Student: The target is nucleoside 2-deoxyribosyltransferase from Eubacteriales.

Its sequence is: MFIDKNGVVRMPKAYLAGTEIFYPDSKETQKKYHALCEKYGFIGFYPEDEAPEDEYAEYVKKDDSLHEMEMQLFTHDLNHIKRTDIIIANLNDYRGNEPDSGTAVECGLAWGYGHRCFAFIDDARPMKERFKGVKKVREDGTVTDKDGAKLEDFDSPLNLMFCDFTIFEGNFEDALKGIRKIFNEELIAAGYQPFEVK

The starting nanobody, numbered sequentially along its chain, is: QVQLVESGGGLVQAGGSLRLSCAASGSTISDKVMGWYRQAPGKQRELVAAITSYDGTLYADSVKGRFTLSRDNAKNTVYLQMNSLKPEDTAVYYCNVETWIDYWGQGTQVTVSS

In silico complex, binder last:
């Protein structure tokens, strides 16, 4: 339960972004994340979820080409992002020192649509502290990677493009708890009892 | 296609009680979020009470302690027990299932006379 852009109290629809879909246990994670969303008062969309209606079927014809399959999947995910109210993104490092690029694009799209933007990471230390690998220091004190490329130093765990995200240190459930606290404070201010988690 | 049918509305004196029912068909409600909304003439529709499949609840401050939402999964029905009714509770009450596509009932009139 949250207050939407029109001042109406209803269930928040959350786009669940992250690399969990690439792992062998993705189906188990999907079930777990849906159960957690229900517990904390969210309607979660996990990327492999089917839409209630196949909205892209009229605009994208079924075909065998790899590019057309990509366009169908992209369009499906885009339409789901558009229809959600919030994004909850796993921004842990994926194959390096940065979040998954697909997840980052989804974050940018959600922000662009005016969604409320939330993320979780295991390690919320500033970027220069959590960076993995060889670090160098320039004469002026600038911290760089092994190639001399500057590390951002905004006292933030992530690239500055995530600066308007609320970041929770912990796992997906920790993020839901944190968001529930924020939304309950807003509900109370609007003349509602807090949503009770059982 | 989910369908919701409200019943139990009517005219009651202040301090009285009513029990609203919302019978669902076309989907089970056991894994769904169910809510009651109300709309008085000239006002915006507002959430009164909601319950999740995990029995998480939310009530508007104006009804806390007077209204109780409950679910009977065997009957595929939600109930709103309304006690200590006030003239300010006069509205059309709507049942809602919050899914990816929200479903609404047709509404039931509740009128509380002073």
């Amino acid at each position: 339960m949250f207050i939407d852009k029109n001042g109406v109290v209803r269930m928040p629809k959350a786009y669940l972004a992250g690399t969990e879909i690439f792992y062998p246990d993705s189906k188990e994670t999907q079930k777990k994340y849906h159960a957690l969303c229900e517990k904390y008062g969210f309607i979660g969309f996990y990327p492999e979820d089917e839409a209630p209606e196949d909205e892209y079927a009229e605009y994208v014809k079924k075909d065998d080409s790899l590019h057309e399959m990509e366009m169908q999947l992209f369009t499906h995910d885009l339409n789901h992002i558009k229809r959600t109210d919030i994004i909850i993104a796993n921004l842990n490092d994926y194959r390096g020192n940065e979040p998954d690029s697909g997840t980052a694009v989804e974050c940018g799209l959600a922000w662009g649509y005016g969604h409320r933007c939330f993320a979780f990471i295991d390690d919320a230390r500033p970027m220069k502290e959590r960076f993995k690998g060889v670090k160098k220091v320039r004469e002026d004190g600038t911290v760089t990677d092994k190639d001399g490329a500057k590390l951002e130093d905004f006292d933030s765990p992530l690239n500055l493009m995530f600066c308007d995200f609320t970041i929770f240190e912990g796992n997906f459930e920790d993020a839901l708890k944190g968001i529930r606290k924020i939304f309950n404070e807003e509900l109370i201010a609007a003349g509602y009892q807090p949503f009770e988690v059982k | 296609q989910v369908q919701l049918v409200e019943s139990g509305g009517g005219l009651v004196q202040a301090g009285g009680s009513l029990r609203l029912s919302c019978a669902a068909s076309g989907s089970t409600i056991s894994d769904k979020v169910m809510g009651w909304y109300r709309q008085a003439p000239g006002k915006q529709r507002e959430l009164v009470a909601a319950i999740t499949s995990y029995d998480g609840t939310l009530y508007a401050d104006s009804v806390k302690g007077r209204f109780t939402l409950s679910r009977d999964n065997a009957k595929n029905t939600v109930y709103l027990q309304m006690n200590s009714l006030k003239p300010e509770d006069t509205a059309v009450y709507y049942c809602n299932v919050e899914t990816w596509i929200d479903y609404w009932g047709q509404g039931t009139q509740v009128t509380v006379s002073s």

Tutor: Every structure and change in binding here is a computed prediction, not an experimental observation.

Student: What does T52V/W100L do to the nanobody?

Tutor: Predicted binding is weaker, so the starting design remains the baseline. Its W100, in CDR3, lies against the target's K13, F45, P52, H80, R83 and T84, while its T52, in CDR2, touches target F195. The candidate has no reliable pose. Leucine may be too small to replace the indole ring, but either swap could be responsible.

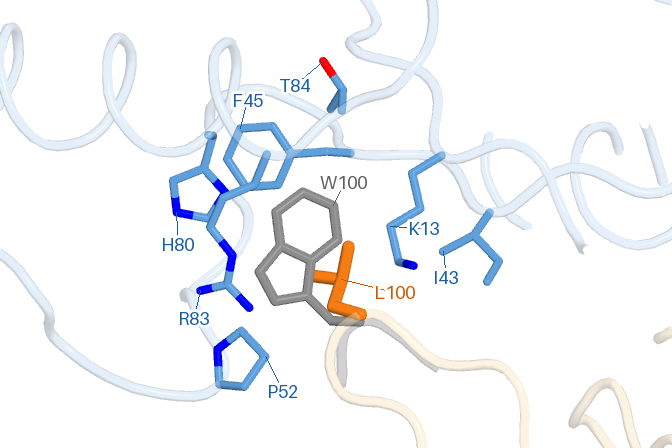
W100L is overlaid on the earlier pose, with the old side chain gray, the new one orange, and target K13, F45, H80 and R83 blue. The close-ups each come from a single predicted structure, whose polar contacts are dashed; a bond that most other predictions lack is treated as absent in the text.

Student: What about D31N/E98P?

Tutor: The pair is expected to reduce affinity. In the baseline, D31 of CDR1 only grazes target E38, whereas E98 of CDR3 rests on target R10 and M11 and hydrogen-bonds to the M11 backbone. The new contacts are uncertain, but proline could not make that bond and might distort the loop.

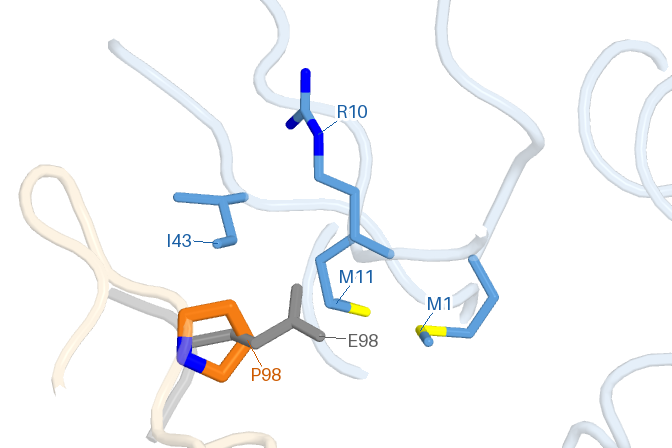
E98P is overlaid on the earlier pose beside target R10 and M11.

Student: And Y54P?

Tutor: Predicted binding is much stronger, and this candidate becomes the baseline. The CDR2 tyrosine lies against E38 and K39 on a target helix, while proline has no steady partner. Elsewhere, binder Q44 gains contact with target V8, and binder L58 trades target L187 for Q193. Hydrogen bonds from binder T57 and D61 to the target backbone are lost. These contacts do not explain the gain; perhaps proline's ring holds CDR2 in a favorable shape.

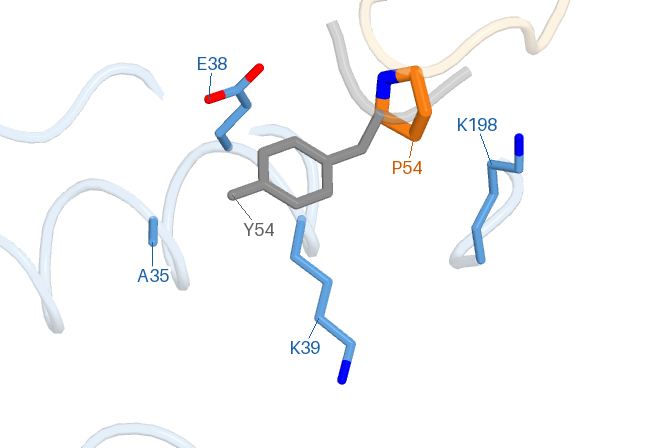
Y54P is shown with target E38 and K39.

Student: With P54 in place, how does V33I/I101G fare?

Tutor: It is a far poorer predicted binder, with no dependable pose. The baseline's V33, in CDR1, touches target M11, and its I101, in CDR3, has no consistent contact. A larger side chain at 33 might crowd the methionine, or glycine might loosen CDR3.

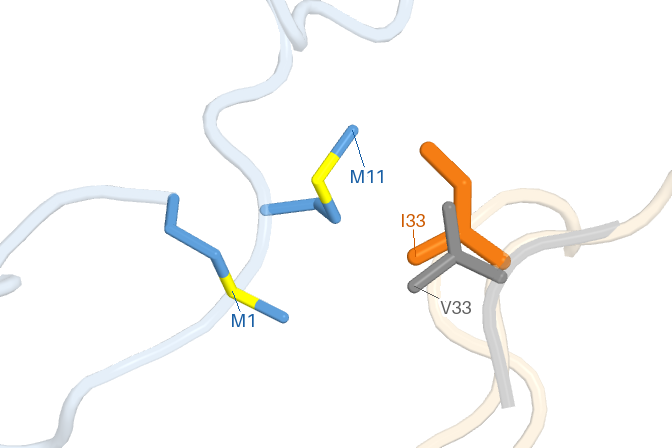
V33I is placed on the earlier pose near target M1 and M11.

Student: What happens with G56S?

Tutor: It is predicted to destabilize the complex greatly. This CDR2 glycine has no steady target contact and the candidate cannot be placed reliably, so contacts offer no explanation. Glycine can adopt backbone angles that other residues resist, which the loop may need.

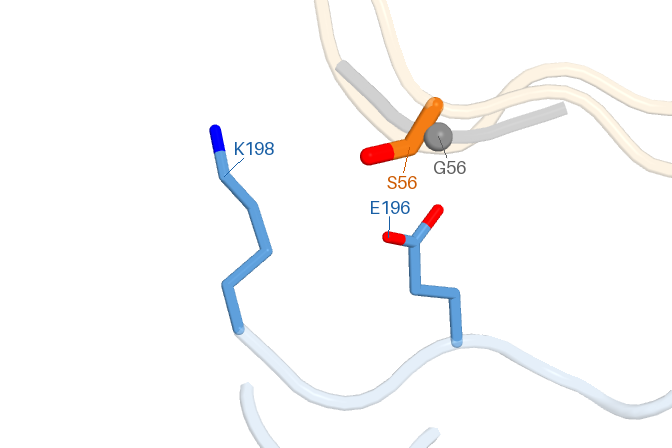
G56S is overlaid on the earlier pose near target E196 and K198.

Student: How about E98H?

Tutor: Expected affinity falls sharply. The baseline's E98 still leans on target R10 and M11, but where histidine would sit is unclear. Its rigid ring may fit this target strand less well than a slender, flexible side chain.

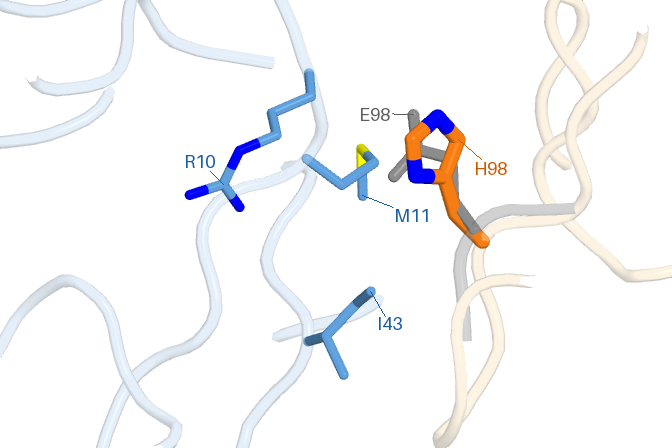
E98H is set on the earlier pose with target R10, M11 and I43.

Student: What does W100G do?

Tutor: This swap is predicted to be very harmful. In the baseline, W100 covers target F45, A51, P52, H80 and R83, and its backbone hydrogen-bonds to target K13. No trustworthy pose emerges with glycine. Because the swap comes alone, it points to the tryptophan itself, probably through the broad surface its ring buries.

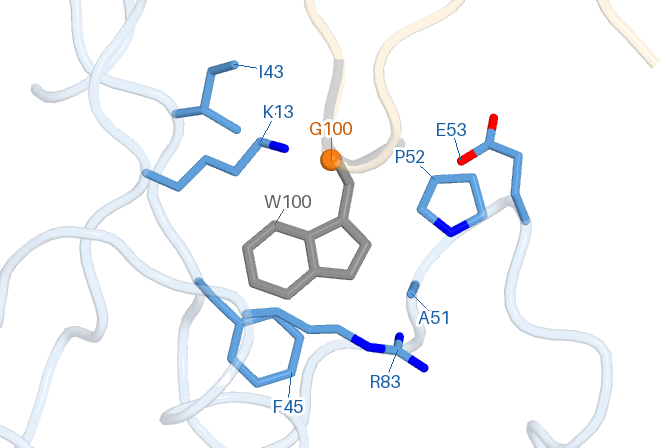
W100G is overlaid on the earlier pose among target K13, F45, A51, P52 and R83.

Student: And L58E?

Tutor: Predicted binding is far weaker. L58, in CDR2, nestles against the target's M1, Y192 and Q193. The candidate's placement is uncertain, but burying a charge beside methionine and an aromatic ring is likely to be costly.

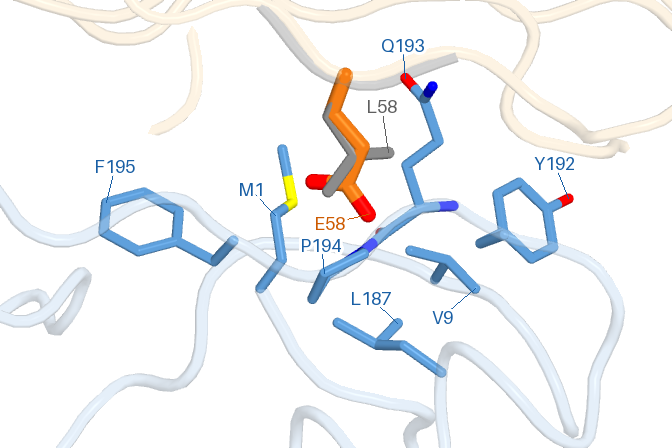
L58E is placed on the earlier pose among target M1, Y192, Q193 and F195.

Student: What comes of D55G/E98Q?

Tutor: It is expected to enhance affinity greatly, and both swaps join Y54P in the baseline. Q98 keeps the contacts with target R10 and M11 and restores the hydrogen bond to the M11 backbone, which E98 lacks in the Y54P design. An amide can donate a hydrogen bond where a charged carboxylate cannot, which may suit this spot.

Binder position 55 only brushes target K198 before and after, yet nearby S53 and P54 now settle against target E38, and binder T57 regains its backbone bond to target E196. Binder L58 loses touch with target Q193. Glycine may let CDR2 relax, but neither swap can take sole credit.

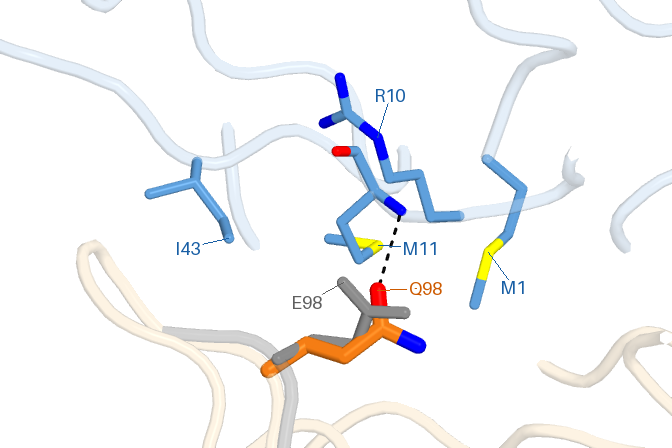
E98Q is shown with target M1, R10, M11 and I43.

Student: From there, what about T52R/G55S?

Tutor: The candidate is a much poorer predicted binder. The baseline's T52 rests on target F195, and its G55 just reaches target K198. With no reliable new pose, the cause stays open: arginine may be too bulky, or serine may restrict the turn.

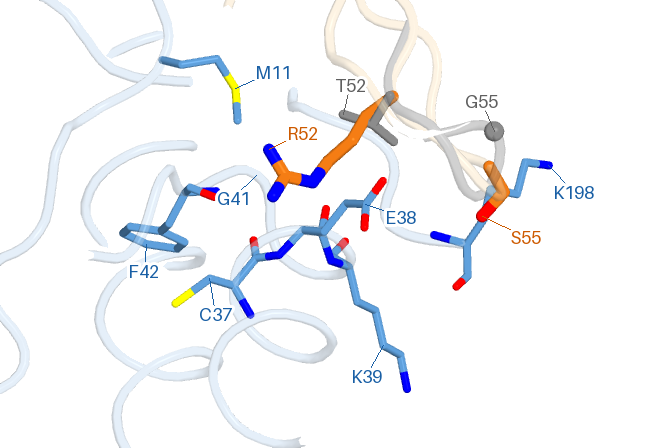
T52R/G55S is overlaid on the earlier pose near target M11, E38, K39 and K198.

Student: And G56E/L58I?

Tutor: Together they are predicted to destabilize the complex severely. Binder G56 now skims target F195, E196 and K198, while binder L58 sits against target M1, Y192 and F195. The new arrangement is unresolved. Glutamate may strain the loop or repel target E196, and isoleucine branches closer to the backbone than leucine. Since G56S alone is very harmful in the predictions, L58I need not be at fault.

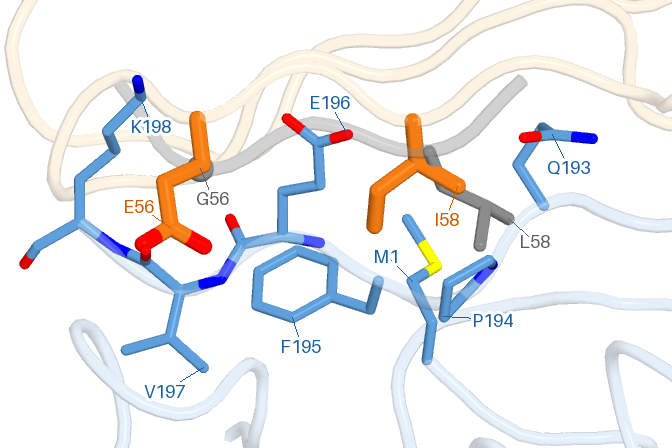
G56E/L58I is set on the earlier pose beside target M1, F195, E196 and K198.

Student: What does T57S change?

Tutor: It is predicted to be harmless but no real help, so the baseline keeps threonine. Both residues hydrogen-bond from their CDR2 backbone to the backbone of target E196, an interaction that does not involve threonine's methyl group.

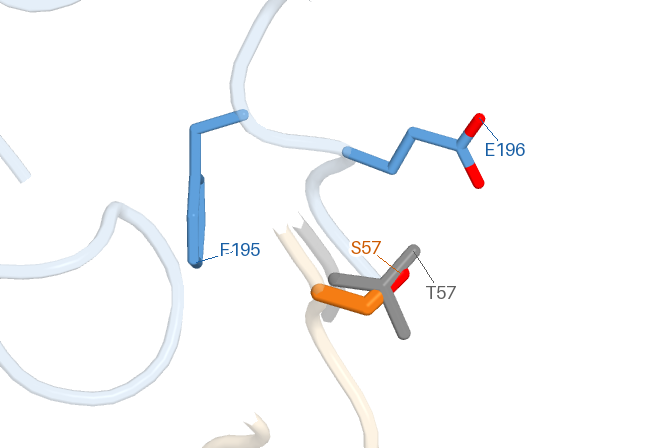
T57S is shown with target F195 and E196.

Student: And T57N?

Tutor: Predicted binding is again about the same, and the baseline stands. Asparagine loses the backbone bond to target E196. Binder S53 stops nestling against target E38, binder D61 loses its bond to the target's Q193 backbone, and binder L58 trades target Y192 for Q193. The contacts do not explain why these losses cost so little.

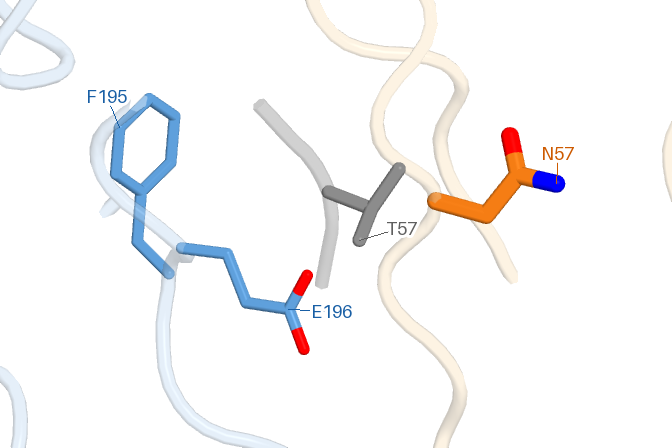
T57N appears beside target F195 and E196.

Student: How does Y59F fare?

Tutor: Expected affinity hardly moves, and the swap is not kept. Either aromatic residue at this CDR2 position pairs its backbone with that of target Q193, so the hydroxyl seems dispensable. Binder S53 loses both its hydrogen bond and its close fit with target E38, at no evident cost.

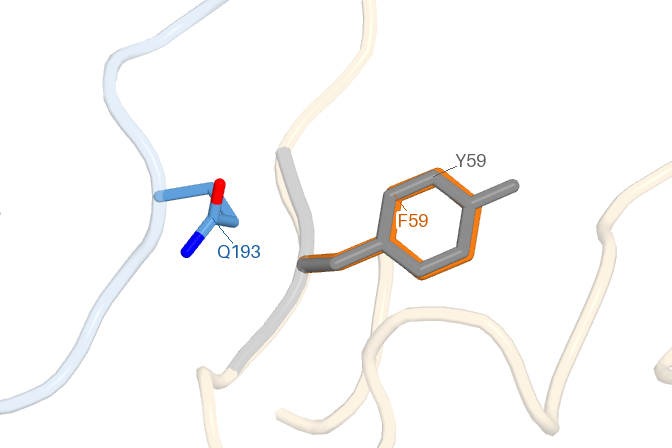
Y59F is shown with target Q193.

Student: What about Q98Y?

Tutor: Predicted binding is much weaker. Tyrosine still touches target R10 and M11 and also reaches M1, but the hydrogen bond to the M11 backbone disappears. Binder S53 and T57 gain hydrogen bonds to target E38 and E196, respectively, and binder L58 reaches target L187. Those additions apparently cannot offset the lost bond or the ring's bulk, so more contacts need not mean a better design.

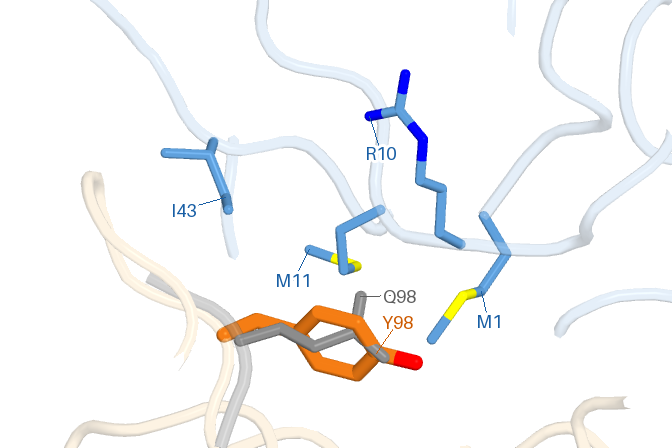
Q98Y is shown among target M1, R10, M11 and I43.

Student: What happens with P54L/G55L?

Tutor: The pair is expected to reduce affinity. Binder L54 touches target K39 as well as the E38 that proline meets, and binder L55, like glycine, only grazes target K198. Since binder S53 also stops resting on target E38, a change in loop shape is plausible, though either swap could cause it.

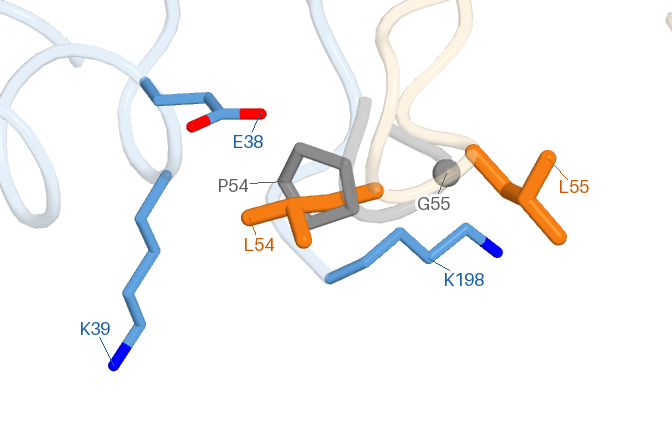
P54L/G55L is shown with target E38, K39 and K198.

Student: And Y103F?

Tutor: Predicted binding is essentially unchanged, so the baseline keeps tyrosine. Neither residue at this CDR3 position makes lasting contact with the target, which may be why removing the hydroxyl matters little.

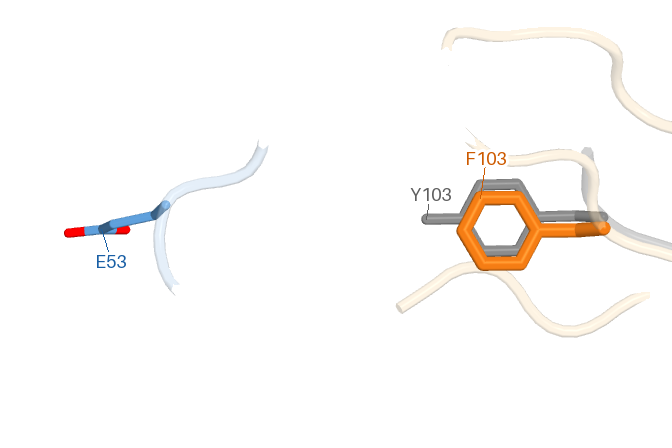
Y103F is shown near target E53.

Student: Which design is best overall?

Tutor: The one carrying Y54P/D55G/E98Q, a far better predicted binder than the start, with a confidently modelled interface.

Its sequence is: QVQLVESGGGLVQAGGSLRLSCAASGSTISDKVMGWYRQAPGKQRELVAAITSPGGTLYADSVKGRFTLSRDNAKNTVYLQMNSLKPEDTAVYYCNVQTWIDYWGQGTQVTVSS

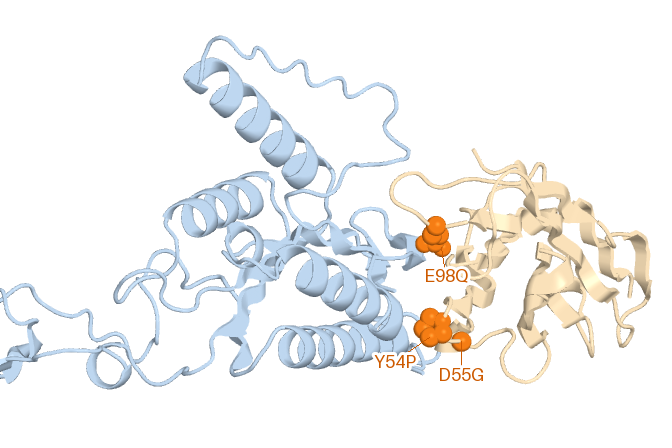
The whole complex shows the target in pale blue, the binder in pale orange, and the Y54P/D55G/E98Q side chains as orange spheres.

Student: What does this target want from a binder?

Tutor: In CDR3, the predictions favor tryptophan at 100, spread over target F45, A51, H80 and R83, and glutamine at 98, bonding to the target's M11 backbone. In CDR2, they favor hydrophobic leucine at 58 against target M1, Y192 and F195, with proline at 54 and glycines at 55 and 56, probably for loop shape. Keeping the small binder residues V33 and T52 looks prudent, although they, like position 55, change only in paired swaps.

The modelled interface also draws on the framework, where no swap is tested: Y37 and Q44 bond to the target backbone at V9 and N6, while L47, A60, D61 and K64 meet the target stretch from G191 to Q193.

Binder positions 57, 59 and 103 tolerate the modest swaps tried. The predictions disfavor shrinking W100, putting a negative charge at 58, giving G56 a side chain, or placing a ring at 98.